Designing a minibinder against a DUF86 protein

The target is a DUF86 domain-containing protein from Gammaproteobacteria.

Target sequence: MLTLNLTRAVQLCVDTGAHLVTATLFPPPDTMGQTFDILMEAGIIHADLAGRMKKAVGFRNLAIHNGDAINWSIVYAIAQHHLTDFEDFAKAVVALL

Starting binder sequence: MKRADKRELRRRLKRFLRAILEVIREREKNGGHGVDRPLIKSLERFLRELEALEEEEEEEDEE

Here is the predicted structure of the unmutated complex.
Amino acid sequence: MLTLNLTRAVQLCVDTGAHLVTATLFPPPDTMGQTFDILMEAGIIHADLAGRMKKAVGFRNLAIHNGDAINWSIVYAIAQHHLTDFEDFAKAVVALL
Amino acid sequence: MKRADKRELRRRLKRFLRAILEVIREREKNGGHGVDRPLIKSLERFLRELEALEEEEEEEDEE
Repeated sequence: MLTLNLTRAVQLCVDTGAHLVTATLFPPPDTMGQTFDILMEAGIIHADLAGRMKKAVGFRNLAIHNGDAINWSIVYAIAQHHLTDFEDFAKAVVALL
Repeated sequence: MKRADKRELRRRLKRFLRAILEVIREREKNGGHGVDRPLIKSLERFLRELEALEEEEEEEDEE
């Protein structure tokens, strides 16, 4: 079940960022990754975090792109290396509240 | 940010935080060794902070 929980977590992260973009004056993003570019441009997150979040979204998209064939090595890499990136994003958002 | 934007942002952030906690708990079942404890505590603290902010906002809405 790690795969389902992780893909949902990434989607919810993007959903959070997308709402935050609507509170800026920037136009809406065309892709999930652009969400974080906009947040960087708005000064909400640092460039290094934006890059790390874009990588996490890219990995999530690769993990689910094949439909029934989930790439377990990508799921494992996200779980091993990107969970603190999600914490850093949450911290940046909490600071705005 | 507008009040309604902050309310919606809090709602979405809480859902995200809960989802991350599920991932961490599942990883711990599969061979964890407690290195995730500080991360769990940090995420749980964020959830408590968001709940406190929601209570404050509800009190302000009495008018």

All structures and binding effects here are computed predictions, not laboratory measurements.

What is your verdict on the binder mutant L17G/L39V: tighter, looser, or the same binding? Far looser, by prediction. In the parent sequence, L17 on the first helix grazes target A90, and L39 on the second rests against target E87. The mutant cannot be placed reliably on the target, so contacts offer no explanation, though glycine may destabilize the helix.

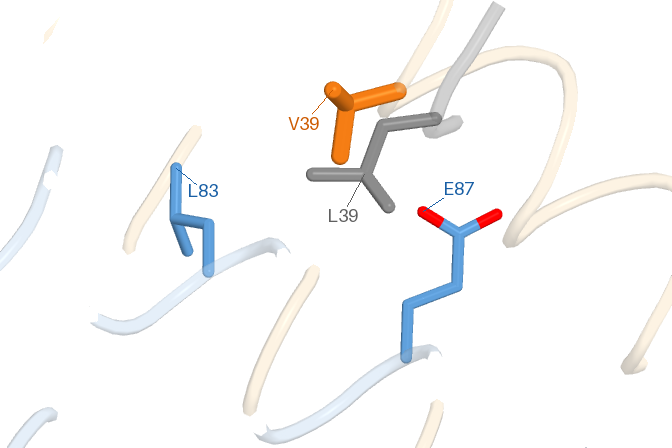
L39V beside target L83 and E87, with the old side chain gray, the new one orange and target residues blue. The close-ups each come from a single predicted structure, whose polar contacts are dashed; some don't hold up in repeat predictions, and the text doesn't count them.

Does M1E/L17V weaken or strengthen the binder's grip? It weakens the predicted grip greatly. Binder M1 lies against target L96, whereas glutamate finds no lasting partner, and valine at 17 skims target A90 much as leucine did. Either the lost terminal contact or valine's poorer fit to a helix could be responsible.

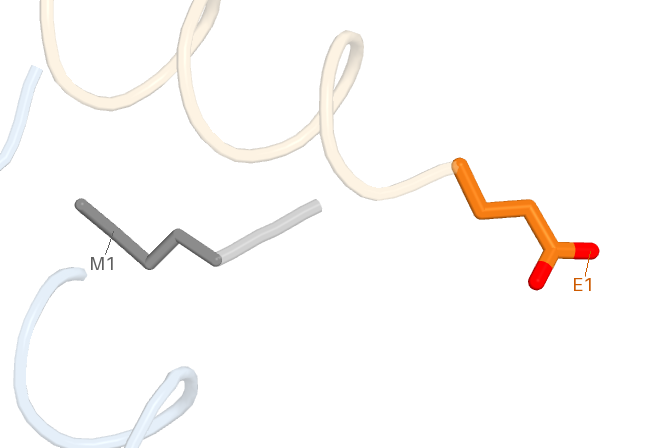
M1E, with the old binder laid onto the new pose and no target residue near enough to draw.

If you ordered E22S/V23E, should you expect better or worse binding than the parent sequence? Much worse. Binder E22 only brushes target N5, but V23 nestles among target L2, N5, L6 and L83. The mutant has no dependable pose. A charge among those leucines is a plausible cause, although the mutations are not tested separately.

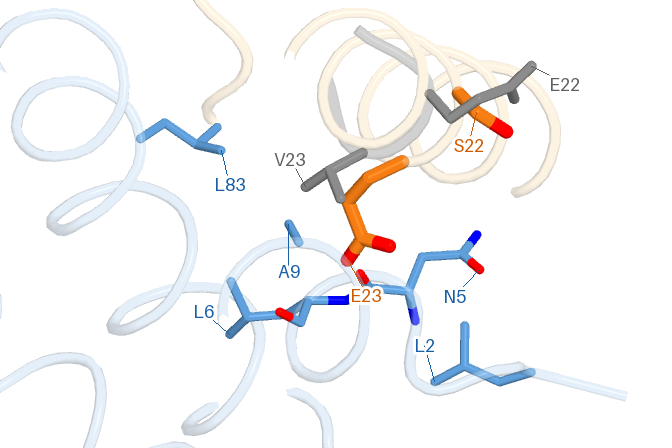
V23E and E22S with target L2, N5, L6, A9 and L83.

Suppose F16G/E26R were introduced: what would happen to binding? It is predicted to weaken sharply. Binder F16 covers target A9, L12, C13 and F86, while binder E26 hydrogen-bonds to target N5 and the backbone of target M1 and L2. No trustworthy pose emerges, perhaps because both a large hydrophobic contact and a polar anchor are disturbed.

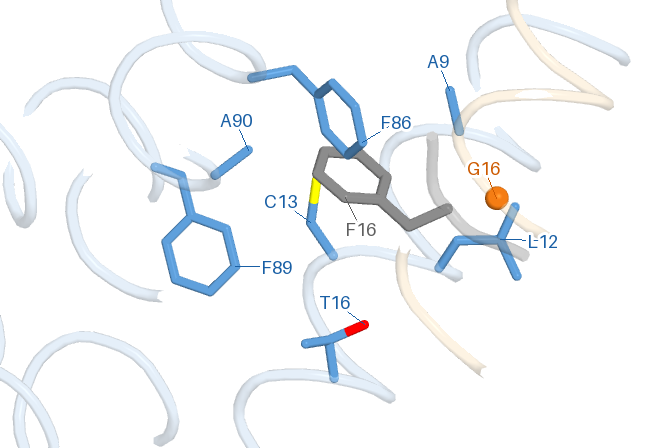
F16G amid target residues including A9, L12, C13 and F86.

Plainly, does D5L/R27W help or harm binding? Neither, really, in the prediction. On the first helix, position 5 trades a backbone hydrogen bond with target H19 for contact with target A23. Position 27 gives up its bond to the backbone of target A79 to lie against that residue and Y76. The exchanges may cancel, and the parent sequence stays.

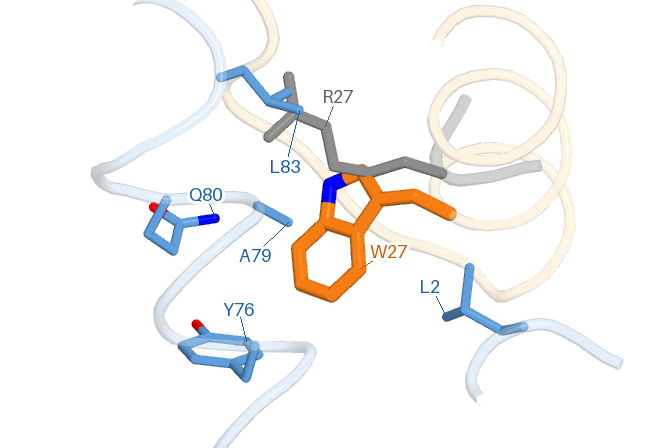
R27W near target Y76, A79 and Q80.

Would E22N/L39I bind more weakly than the parent sequence, or more strongly? The two are predicted to be roughly equal, so the mutant is set aside. Binder position 22 still only grazes target N5. Isoleucine at 39 keeps target E87 and adds T84, while binder V23 loses target L83, suggesting an even trade.

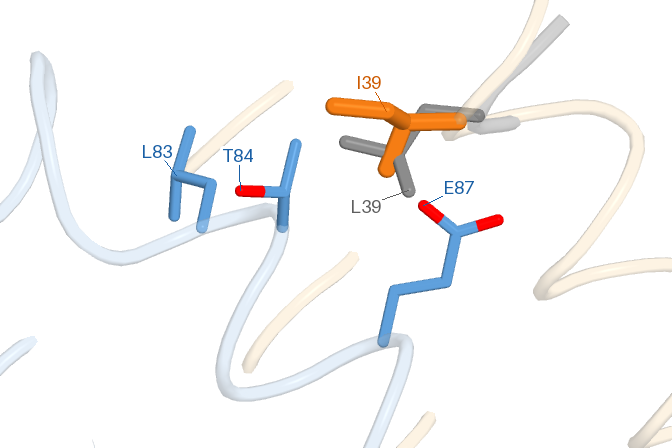
L39I with target L83, T84 and E87.

Your verdict on L9W/F16E: tighter, looser, or the same? Far looser, as computed. Binder L9 fits among target T16, H19, L20, V93 and L97, and binder F16 occupies the hydrophobic patch around target F86. The mutant's placement is uncertain. Tryptophan may crowd the first site, and glutamate would be costly to bury in the second.

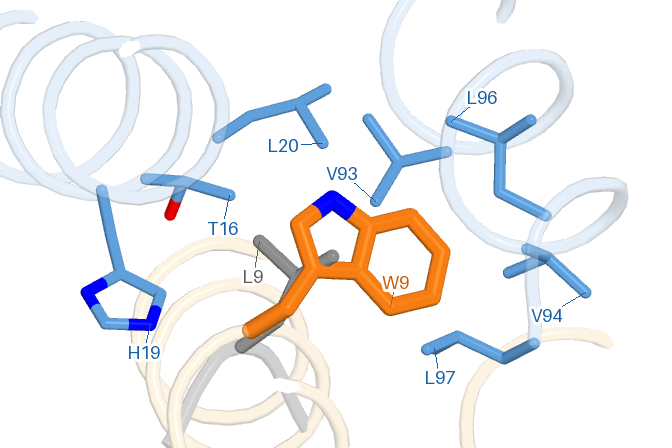
L9W, laid onto the earlier design's pose, among target T16, H19, L20, V93 and L97.

Can you tell me whether S42M/E49D weakens or strengthens the grip? Neither; the modelled grip is essentially unchanged, and the parent sequence stands. On the second helix, S42 hydrogen-bonds to target E87, whereas methionine lies along target E87 and K91. Shortening binder residue 49 removes a faint contact with target V94. The new packing may just offset the losses.

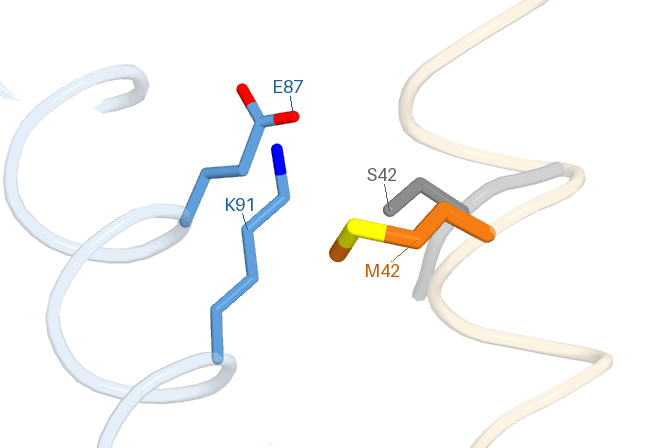
S42M beside target E87 and K91.

Say you are considering ordering L13V/L39V: does it bind better or worse? Worse; predicted binding drops. Binder L13 reaches target T16, A90 and V93, but valine meets only V93 and V94. At binder position 39, valine leaves target E87 and scarcely reaches T84. Although binder F16 gains contacts, the shorter side chains seem to fill the interface less well.

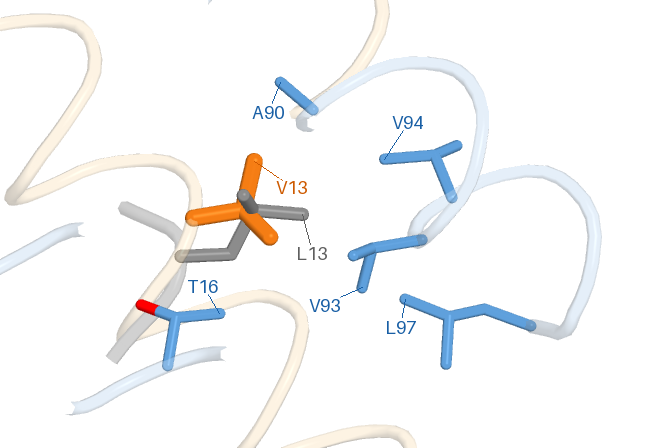
L13V with target T16, A90, V93, V94 and L97.

What would happen to binding if we introduced D5F/E49K? It is predicted to improve. Phenylalanine keeps the backbone hydrogen bond from binder position 5 to target H19 and adds packing against target H19, L20 and A23. Lysine at 49 settles against target V94, which glutamate hardly reached. Broader nonpolar contact at either site could explain the gain. This mutant becomes the parent sequence.

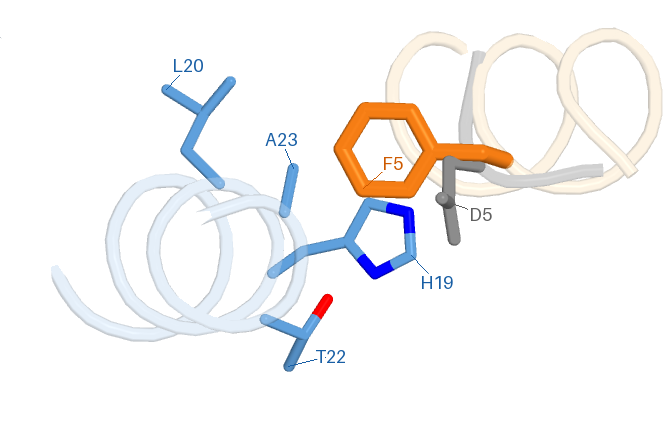
D5F with target H19, L20, T22 and A23.

Tell me plainly, does E22D/V23T help or harm? Neither, by prediction, and it is not kept. Binder residue 22 goes from brushing target N5 to forming a salt bridge with target R8. Threonine at 23 retains packing on target L6, loses it on N5 and L83, and hydrogen-bonds to the backbone of N5 and L6. These polar bonds may only repay the lost packing and displaced water.

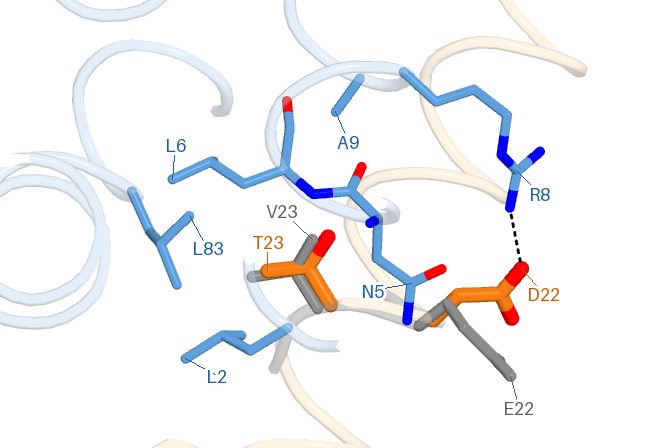
V23T and E22D near target N5, L6, R8 and L83.

Would V35R/L43F bind more weakly or more strongly than the parent sequence? More strongly, the prediction says. On the second helix, L43 contacts target E87, and phenylalanine extends that reach to target F86. Binder residue 35 has no stable target partner before or after. The added aromatic contact is a tempting explanation, but an indirect effect of arginine remains possible. Both mutations are carried forward.

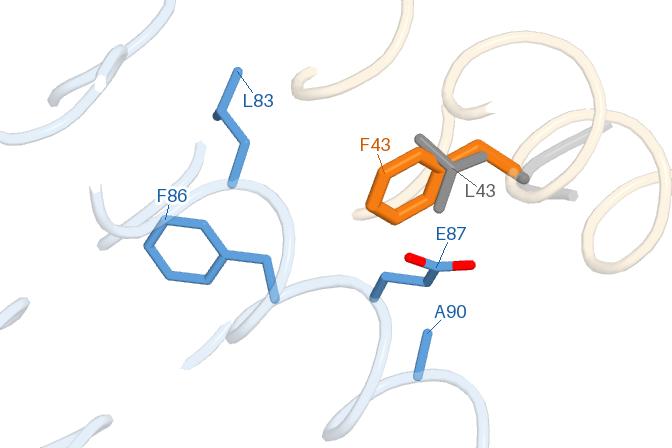
L43F with target L83, F86, E87 and A90.

Tighter, looser, or the same for I24T/F46Y? About the same, as modelled, so the parent sequence is retained. Threonine at 24 sits more closely against target L83. Tyrosine at 46 preserves the ring's contacts with target A90, K91 and V94 and adds packing and a hydrogen bond to E87. Binder S42 loses its own bond to that glutamate, so one donor may simply replace another.

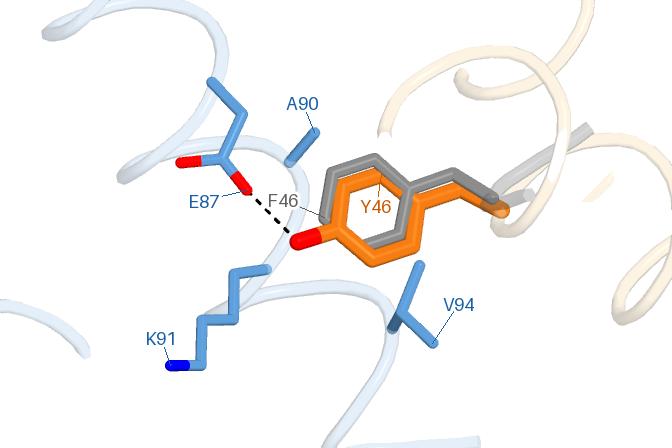
F46Y with target E87, A90, K91 and V94.

Would you say R10K/L39E weakens or strengthens the grip? It weakens the predicted grip. Lysine at 10 rests on target L97 as arginine did. Glutamate at 39 keeps leucine's contacts with target L83 and E87 and hydrogen-bonds to T84, but it brings a negative charge close to E87. Repulsion may outweigh the new bond.

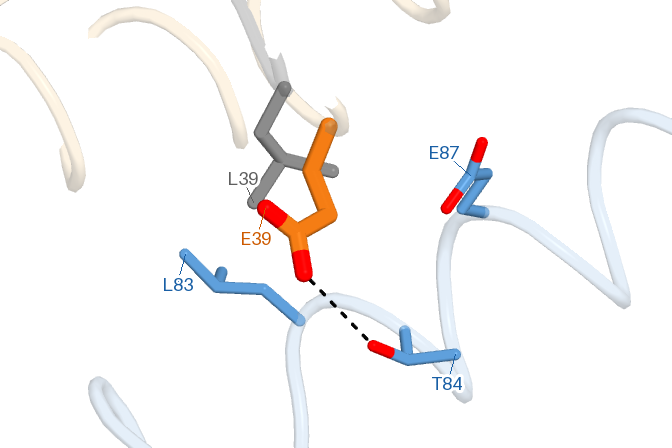
L39E beside target L83, T84 and E87.

Before ordering I24T/D36L, would you expect better or worse binding? Better; computed binding improves, and this becomes the parent sequence. Binder position 24 skims target L83 before and after, and leucine at 36 now brushes it too, where aspartate had no steady partner. Elsewhere, binder L13 regains target A90 and binder R27 hydrogen-bonds to target Q80. The light contacts at the mutated sites explain little, so the benefit may be indirect.

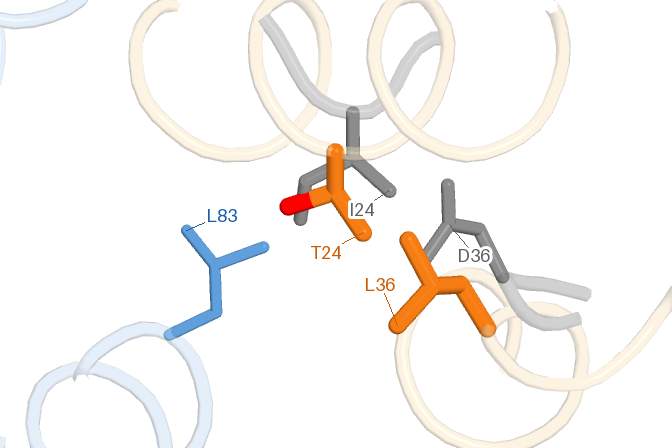
I24T and D36L with target L83.

Suppose we introduced R12H/N30I: what would binding do? Little change is predicted, and the mutant is not kept. Histidine at 12 preserves arginine's contacts with target T16 and H19 but drops the hydrogen bond to the backbone of target D15. In the binder's loop, isoleucine at 30 gains a glancing contact with target L2. The retained packing may matter more than the lost bond.

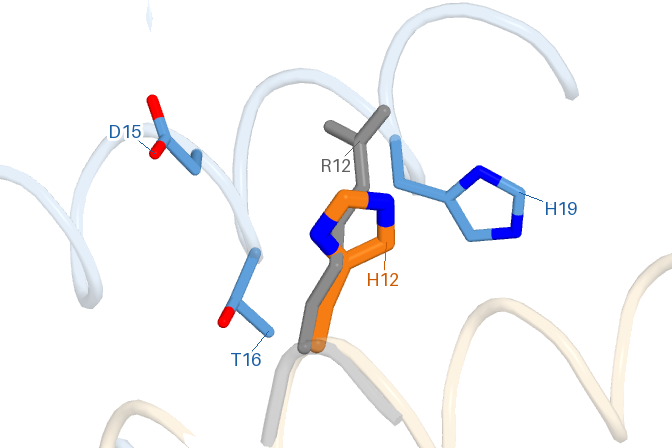
R12H with target D15, T16 and H19.

The best design overall carries D5F/I24T/V35R/D36L/L43F/E49K. It is predicted to bind far better than the starting binder, with a confidently modelled interface.

Final binder sequence: MKRAFKRELRRRLKRFLRAILEVTREREKNGGHGRLRPLIKSFERFLRKLEALEEEEEEEDEE

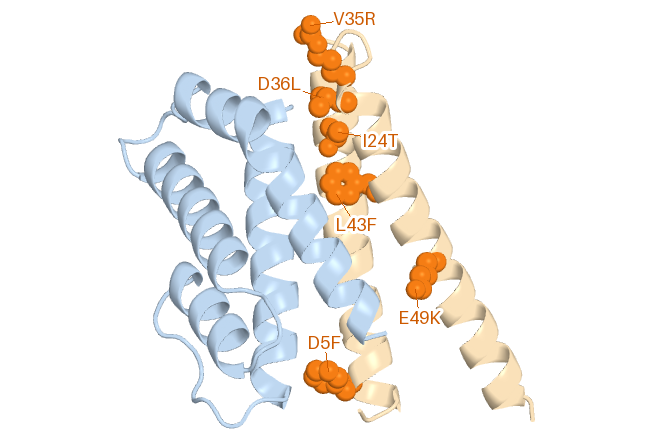
The whole final complex, with the target pale blue, the binder pale orange and side chains that differ from the start as orange spheres.

What, then, does this target want? The predictions favor a hydrophobic stripe on the binder's first helix: L9 and L13 against the region around target T16, L20 and V93, F16 and I20 against target A9 and F86, and V23 against target L6, where threonine also appears tolerable. On the second helix, they favor leucine or isoleucine at 39 and an aromatic ring at 46. The improved designs add rings at 5 and 43, a long side chain at 49 and leucine at 36, though each arrives with a partner mutation and none earns sole credit.

The predictions disfavor mutants that put glycine in the first helix, shrink binder L13, L17 or L39, put tryptophan at 9, or place glutamate at 16, 23 or 39, again always as paired changes. Extra hydrogen bonds or a salt bridge do not reliably improve predicted binding, which fares best when the hydrophobic center is preserved and packing extends around it.